Side-chain replacements in a minibinder against a GP-PDE domain-containing protein

The target is a GP-PDE domain-containing protein from Carnobacteriaceae.

Target sequence: MTLNLAHRGFSGKYPENTMIAFQKAFEVGADGIELDVQLTKDGTVVIFHDDTLERLTSSKGQLTNYTLEELKSLSINSKGQEELAEQKIPTLKEYFEWVQDKNLLTNVELKTVNGNDIGLEKKVLKMIEEYGLENQVIISSFHKENMIRVKKLNATIQTGLLISKCTKQIIQKAKEIGMNYIHPNALSLNEELIEYADNYDLKINAWTINEKLDLEKAVKVGINAIITDFPDRLKKIQDKLSV

Starting minibinder, the initial baseline: MSKSEEQLAELLAIMRRIQAFDEADDDDDPAARQARRQSILALFEIQDEMERDGLGDYVDETIHEIDELLYPR

Co-folded model of the target and the binder:
């Protein structure tokens, strides 16, 4: 059965990469949560997608120039929902404390400049081990360098390579570097590429699928997971198709 | 303008078009969503064309920017 992974939480309705978006994804029956992690100036792993603060907060500049304390003073834009006006940038620690007693998969995407080694992989892996979540986490990145370092640090952790345009060559590369998954843009997939990935024993977690007809197609094809902004929409489709 | 210059210009123009849809933040407009979808498909097509024409190095040099564009927020 295709997994329902909430992209930055239930981000179609709630502020992305916030505790409320994660909680609401769980409440609507998502199988897991995808989220983005970065390091603060003072070395804390926080959950935030962009390299800069402008899109989601009233502040400017590179997130990596801020300490945790400075980031916690900011509020995430509430999408006009006043009851959500106090959402803060979460730490990965806060998320793991919340998720550790839940039956949820977590896809942790590493966000680094050009895959540079800033110690993010080690900190994330150490925290996964501290919370006993090794069997509930997939680590992903667009940068093969991040993923190679993850596998060096922990050979058994589940890993996925994020891909904009899926090709046979990239599928071969993902297998070569020891990935368990590819995470392609759904629009780059076709039946031939899906079969090719299956022949390499690579599972597909496709992003970002939001349109009802695209969700229905992906469920019928039976890819491993759908990464979606609307886990509620996908849940309804899956319940309908399961009869 | 040489063929390679035309293909690079087309690649960059498609990327700007996708960025413009995302900056408009018009997810409630089905026509805007469809136009964005078509631009992404055009992006993949020009990448294929450039690879066939021996311009894979230019595609590779822009791959990080394309990844950020297609997974922007």
């Amino acid at each position: 059965m295709t997994l329902n992974l909430a992209h930055r939480g239930f981000s179609g309705k709630y502020p992305e990469n916030t505790m409320i978006a994660f909680q609401k994804a769980f409440e609507v029956g998502a199988d897991g949560i995808e989220l983005d992690v970065q390091l603060t100036k003072d070395g804390t792993v926080v959950i935030f997608h962009d390299d800069t603060l402008e899109r989601l907060t009233s502040s400017k500049g590179q997130l990596t120039n801020y300490t945790l304390e400075e980031l916690k003073s900011l509020s995430i834009n509430s999408k006009g929902q006043e009851e959500l006006a106090e959402q803060k940038i979460p730490t990965l620690k806060e998320y793991f404390e919340w998720v550790q007693d839940k039956n949820l998969l977590t896809n942790v995407e590493l966000k680094t400049v050009n895959g540079n080694d800033i110690g993010l992989e080690k900190k994330v892996l150490k925290m996964i081990e501290e919370y006993g979540l090794e069997n509930q986490v997939i680590i992903s990145s667009f940068h093969k360098e991040n993923m190679i370092r993850v596998k060096k640090l922990n050979a058994t952790i589940q890993t996925g390579l994020l891909i904009s345009k899926c090709t046979k060559q990239i599928i071969q590369k993902a297998k070569e570097i020891g990935m368990n998954y590819i995470h392609p843009n759904a629009l780059s997939l076709n039946e031939e590429l899906i079969e090719y990935a299956d022949n390499y024993d690579l599972k597909i977690n496709a992003w970002t699928i939001n349109e009802k007809l695209d969700l229905e197609k992906a469920v019928k094809v039976g890819i491993n997971a759908i990464i979606t902004d609307f886990p509620d929409r996908l849940k309804k489709i899956q319940d309908k198709l399961s009869v | 303008m040489s063929k390679s210059e035309e293909q690079l210009a087309e690649l960059l123009a498609i990327m700007r078009r996708i960025q413009a849809f995302d900056e408009a933040d018009d997810d409630d407009d089905p026509a805007a969503r469809q136009a964005r979808r078509q631009s992404i498909l055009a992006l993949f097509e020009i990448q294929d064309e450039m690879e066939r024409d021996g311009l894979g190095d230019y595609v590779d040099e822009t791959i990080h920017e394309i990844d950020e564009l297609l997974y922007p927020r």

Every structure and binding effect described here is computed, and none has been measured.

1. What does p.Asp48Thr do in the binder's second helix? Prediction: The candidate comes out far behind. Asp48 forms a salt bridge with target Lys165, whereas with threonine the binder cannot be placed reliably on the target. Losing the negative charge beside that lysine is probably part of the cost.

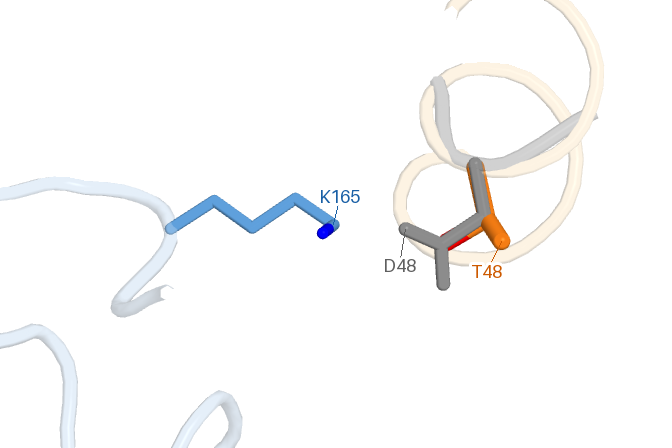
The p.Asp48Thr variant laid onto the baseline pose near target Lys165, with the old side chain gray, the new one orange and the target residue blue. Only one of the repeated predictions is pictured each time, with dashes for its possible hydrogen bonds; the text counts only contacts that most of the models share.

2. How does p.Phe44Glu, one helical turn away, fare? Prediction: Computed affinity falls steeply. Phe44 rests against target Ser164, Lys165, Asn185, Leu187 and Ser188, and the glutamate version finds no convincing binding position. Although much of this patch is polar, it seems to prefer a broad ring to a flexible acid.

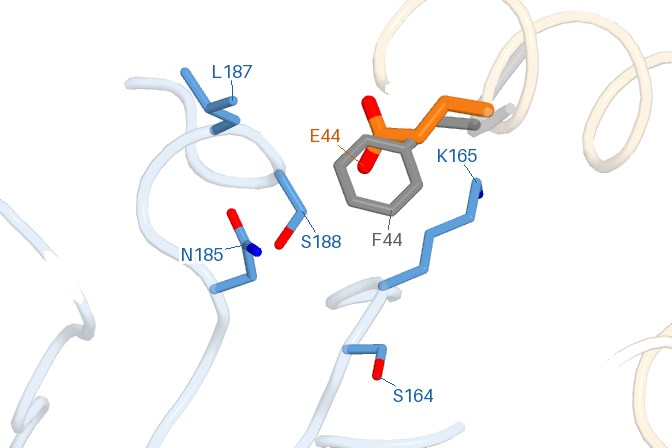
The p.Phe44Glu variant laid onto the baseline pose, with target Ser164, Lys165, Asn185, Leu187 and Ser188.

3. What about the hydrophobic replacement p.Phe44Leu? Prediction: It is strongly disfavored by the calculation. With leucine in place of the ring that covers the patch around target Asn185 and Leu187, the binder's placement becomes uncertain. Hydrophobicity alone appears insufficient, so phenylalanine's size or flat shape may matter.

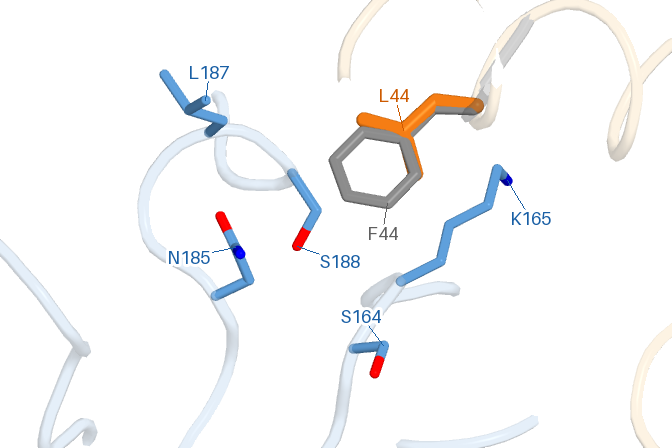
The p.Phe44Leu variant overlaid on the baseline pose, beside target Ser164, Lys165, Asn185, Leu187 and Ser188.

4. What follows from p.Gln47Met in the second helix? Prediction: This candidate comes out ahead and becomes the baseline. Both side chains lie against target Lys165, and elsewhere binder Tyr71 gains contact with target Leu162. Methionine may suit the hydrocarbon stem of the lysine better than a polar amide does.

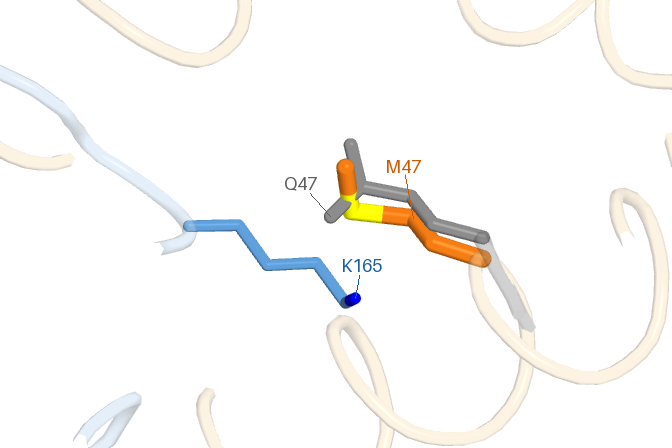
The p.Gln47Met replacement beside target Lys165.

5. How does an aromatic ring perform in p.Asp48Phe? Prediction: The effect is strongly negative. The baseline's salt bridge to target Lys165 can no longer form, and no dependable bound arrangement emerges. Phenylalanine removes the charge and adds bulk, both of which could contribute.

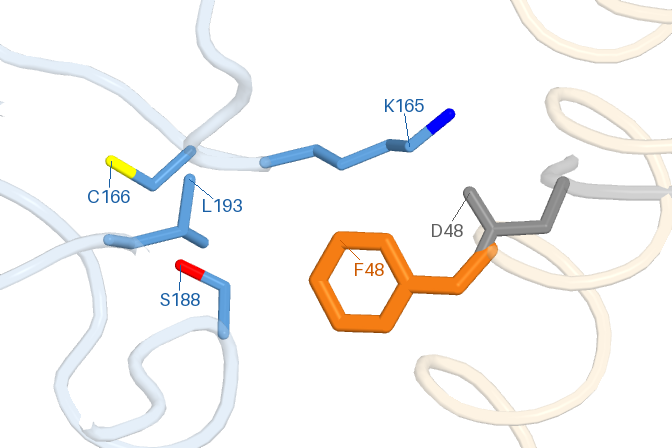
The p.Asp48Phe replacement with target Lys165, Cys166, Ser188 and Leu193.

6. What happens with p.Leu70Glu in the third helix? Prediction: Expected affinity is about the same, and the baseline keeps leucine. Leu70 leans on target Trp207, while glutamate contacts target Lys111 and forms a salt bridge with it. The binder shifts, and its Tyr71 loses a hydrogen bond to target Glu34 and packing against target Glu109 and Phe142. The gains and losses may cancel.

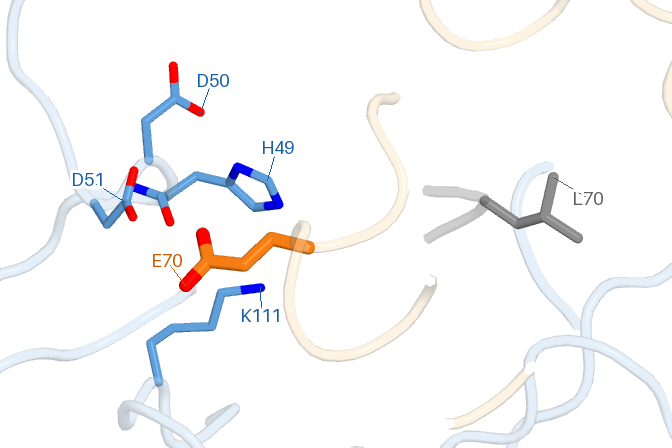
The p.Leu70Glu replacement, with the old binder laid onto the new pose, near target His49, Asp50, Asp51 and Lys111.

7. Where does p.Arg33Ser, in the second helix, leave the design? Prediction: It comes out behind the baseline. Arg33 makes a salt bridge with target Glu211, but serine holds no consistent contact with the target. It presumably lacks both the reach and the charge for this pairing.

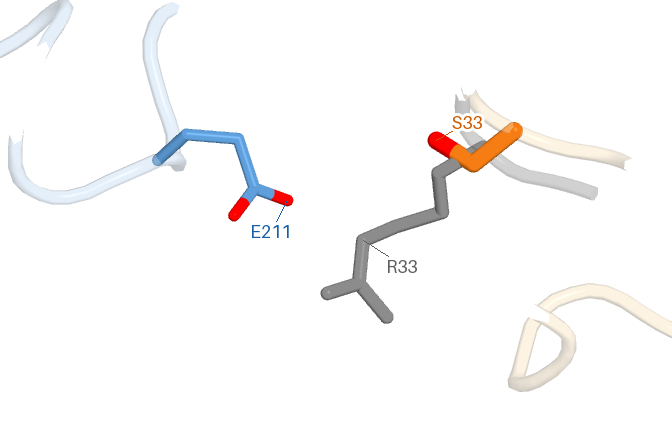
The p.Arg33Ser replacement near target Glu211.

8. What is the effect of exchanging acid for amide in p.Asp48Asn? Prediction: Modelled affinity falls. Asparagine still reaches target Lys165, but through a hydrogen bond instead of a salt bridge. Because the two side chains are so similar in shape, the comparison points to charge as the useful feature.

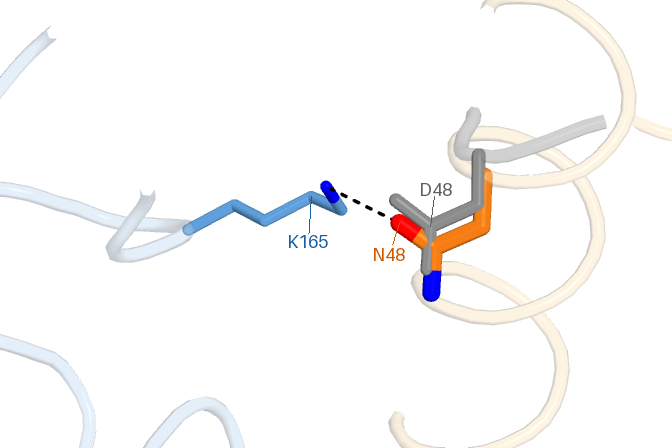
The p.Asp48Asn replacement next to target Lys165.

9. How does p.Pro72Ala, at the end of the third helix, compare? Prediction: It is expected to improve binding, and it joins Met47 in the baseline. Proline sits against target His49, whereas alanine only grazes target Arg8, His49 and Arg55. Binder Tyr71 loses its contact with target Leu162, and binder Arg73 is no longer close to the similarly charged target Arg55. Less repulsion, or a backbone freed from proline's constraint, might explain the gain.

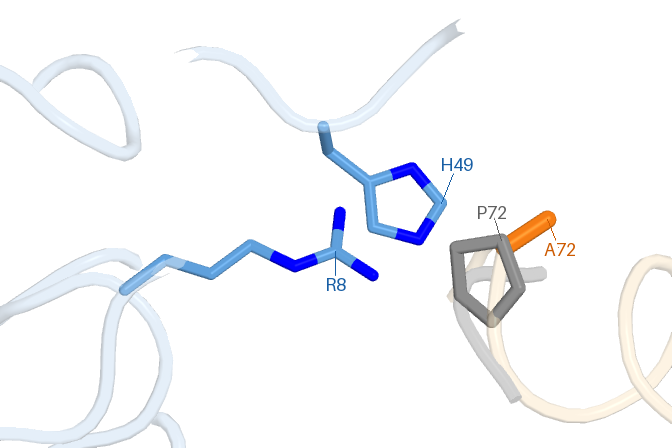
The p.Pro72Ala replacement with target Arg8 and His49.

10. What does a small, branched side chain do in p.Phe44Thr? Prediction: The candidate lands far behind. The ring's packing around target Lys165, Asn185 and Leu187 gives way to a complex with no trustworthy arrangement. Together with glutamate and leucine, threonine suggests that this position depends on a large aromatic surface.

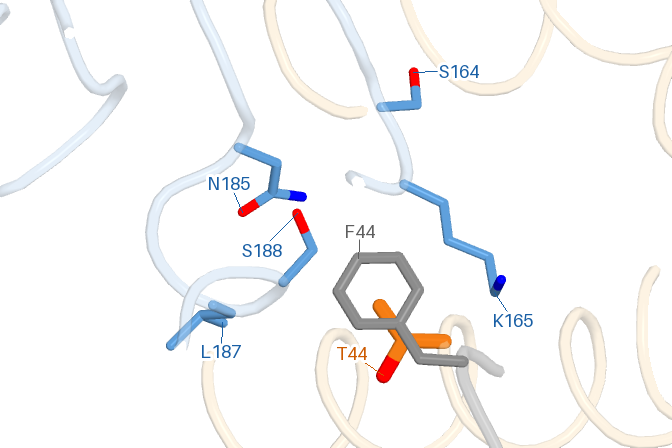
The p.Phe44Thr replacement among target Ser164, Lys165, Asn185, Leu187 and Ser188.

11. What comes of p.Asp67Leu in the third helix? Prediction: It is expected to impair binding severely. Asp67 lies against target Phe142 and hydrogen-bonds to target Ser164. Leucine touches both but cannot make that bond. Binder Leu70 gains contact with target Ser164, while binder Phe44 loses its packing against target Ser164 and Asn185. The aspartate may therefore help seat the neighboring helix as well as its own.

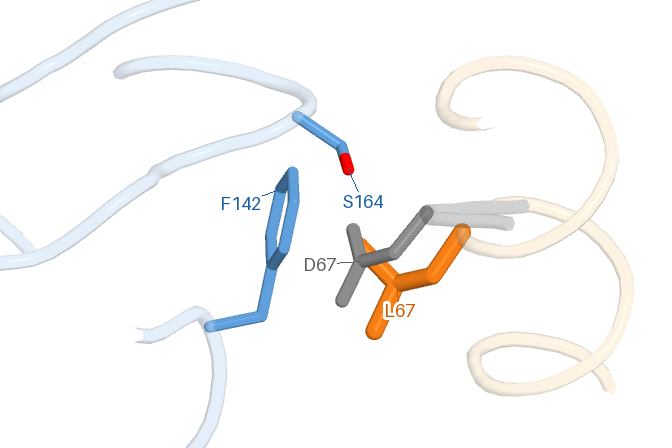
The p.Asp67Leu replacement beside target Phe142 and Ser164.

12. How does the longer acid in p.Asp48Glu fare? Prediction: The effect is roughly neutral, so Asp48 stays. Glutamate makes only marginal contact with target Lys165 in place of the salt bridge. The contacts alone do not explain this tolerance, but a nearby negative charge may be enough without a close pairing.

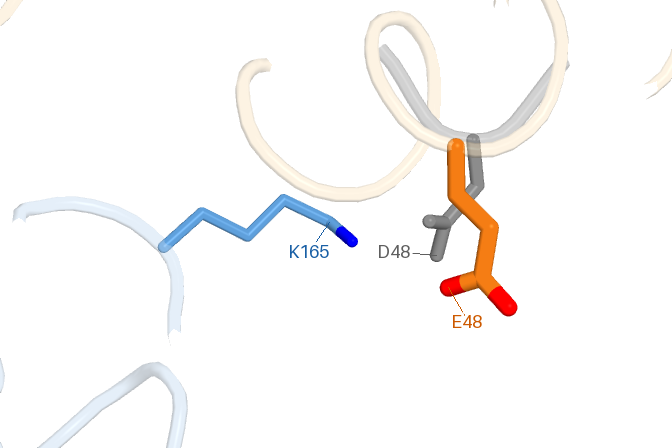
The p.Asp48Glu replacement near target Lys165.

13. What about the corresponding amide, p.Asp48Gln? Prediction: The calculation disfavors it. The salt bridge is lost, and glutamine merely brushes target Lys165. Glutamate has a similar length and similarly faint contact yet holds level with the baseline, which again suggests that charge makes the difference.

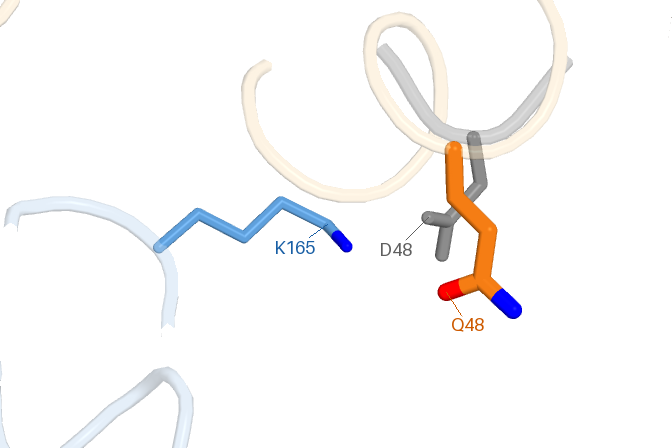
The p.Asp48Gln replacement alongside target Lys165.

14. What does p.Tyr71Ser do in the third helix? Prediction: Computed affinity rises sharply, and Ser71 enters the baseline alongside Met47 and Ala72. Tyrosine hydrogen-bonds to target Glu34, makes a backbone hydrogen bond to target Arg8, and contacts target His49, Glu109, Phe142 and Trp207. Serine gives up Glu34 and Glu109, keeps the Arg8 bond and the packing against Phe142 and Trp207, and now makes a backbone hydrogen bond to His49. A smaller side chain may let the binder's backbone settle more comfortably into the site, outweighing the lost contacts.

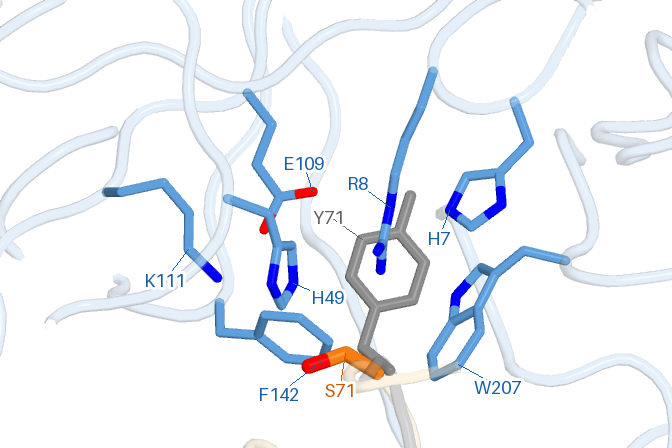
The p.Tyr71Ser replacement with target His7, Arg8, His49, Glu109, Lys111, Phe142 and Trp207.

15. How does p.Asp67Phe compare with this baseline? Prediction: It comes out far behind. Phenylalanine touches target Ser164 but loses aspartate's hydrogen bond to it, as well as the contact with target Phe142. Binder Phe44 also parts from target Ser164 and Asn185, and binder Leu70 from target Trp207. Replacing the polar anchor seems to disturb both helices.

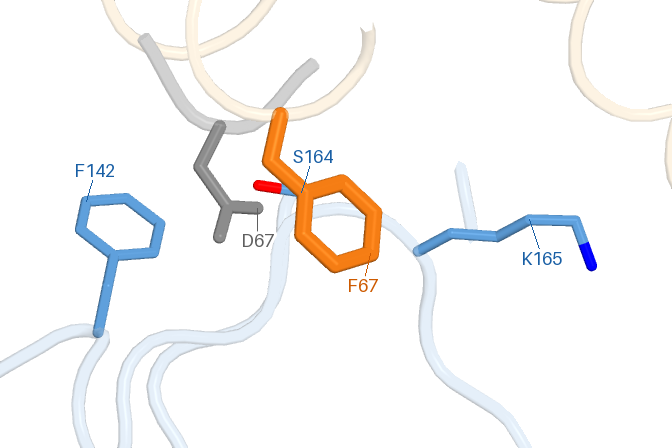
The p.Asp67Phe replacement near target Phe142, Ser164 and Lys165.

16. What is the result of p.Asp67Val? Prediction: The effect is large and negative, and the baseline retains aspartate. Valine stays against target Phe142 without the hydrogen bond to target Ser164. Binder Phe44 loses target Asn185, and binder Leu70 loses target Trp207. Since hydrophobic side chains of different sizes all fare badly here, the missing hydrogen bond or charge is a likelier cause than bulk alone.

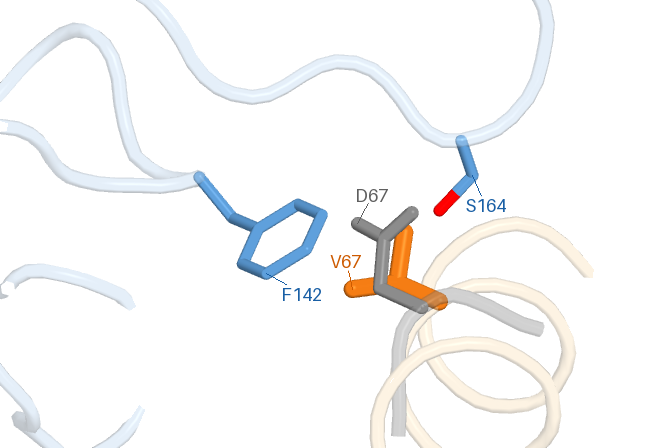
The p.Asp67Val replacement with target Phe142 and Ser164.

The best design overall carries p.Gln47Met/p.Tyr71Ser/p.Pro72Ala. It comes out far ahead of the starting minibinder in the prediction, and its interface is modelled with confidence.

Final sequence: MSKSEEQLAELLAIMRRIQAFDEADDDDDPAARQARRQSILALFEIMDEMERDGLGDYVDETIHEIDELLSAR

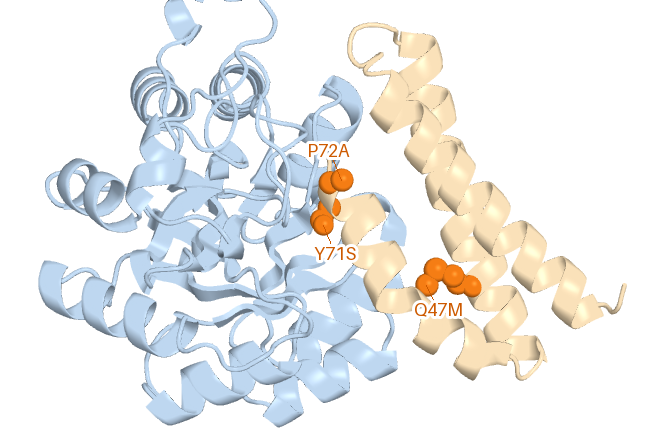
The whole final complex, with the target pale blue, the binder pale orange and the side chains that differ from the start shown as orange spheres.

What does this target want from a binder? Along the binder's second helix, the predictions favor phenylalanine at 44 on the patch around target Asn185 and Leu187, with methionine at 47 and an acid at 48 beside target Lys165. Either aspartate or glutamate serves at 48. They also favor arginine at 33, opposite target Glu211. Binder Arg37 and Ile40 rest on target Leu187, and Arg37 pairs with target Asp214, though neither position is tested by a replacement.

Along the third helix, the predictions favor aspartate at 67, hydrogen-bonded to target Ser164. They prefer the small residues serine at 71 and alanine at 72, which both make backbone hydrogen bonds to target Arg8 in the final model, with Ser71 also bonding to target His49. Binder Leu70 lies against target Trp207, although glutamate does about as well in the Tyr71 background. The untested binder His64 contacts target His143.

The calculations argue against trading the ring at 44 for a smaller side chain, removing the negative charge at 48, shortening Arg33 to serine, or placing a hydrophobic residue at 67.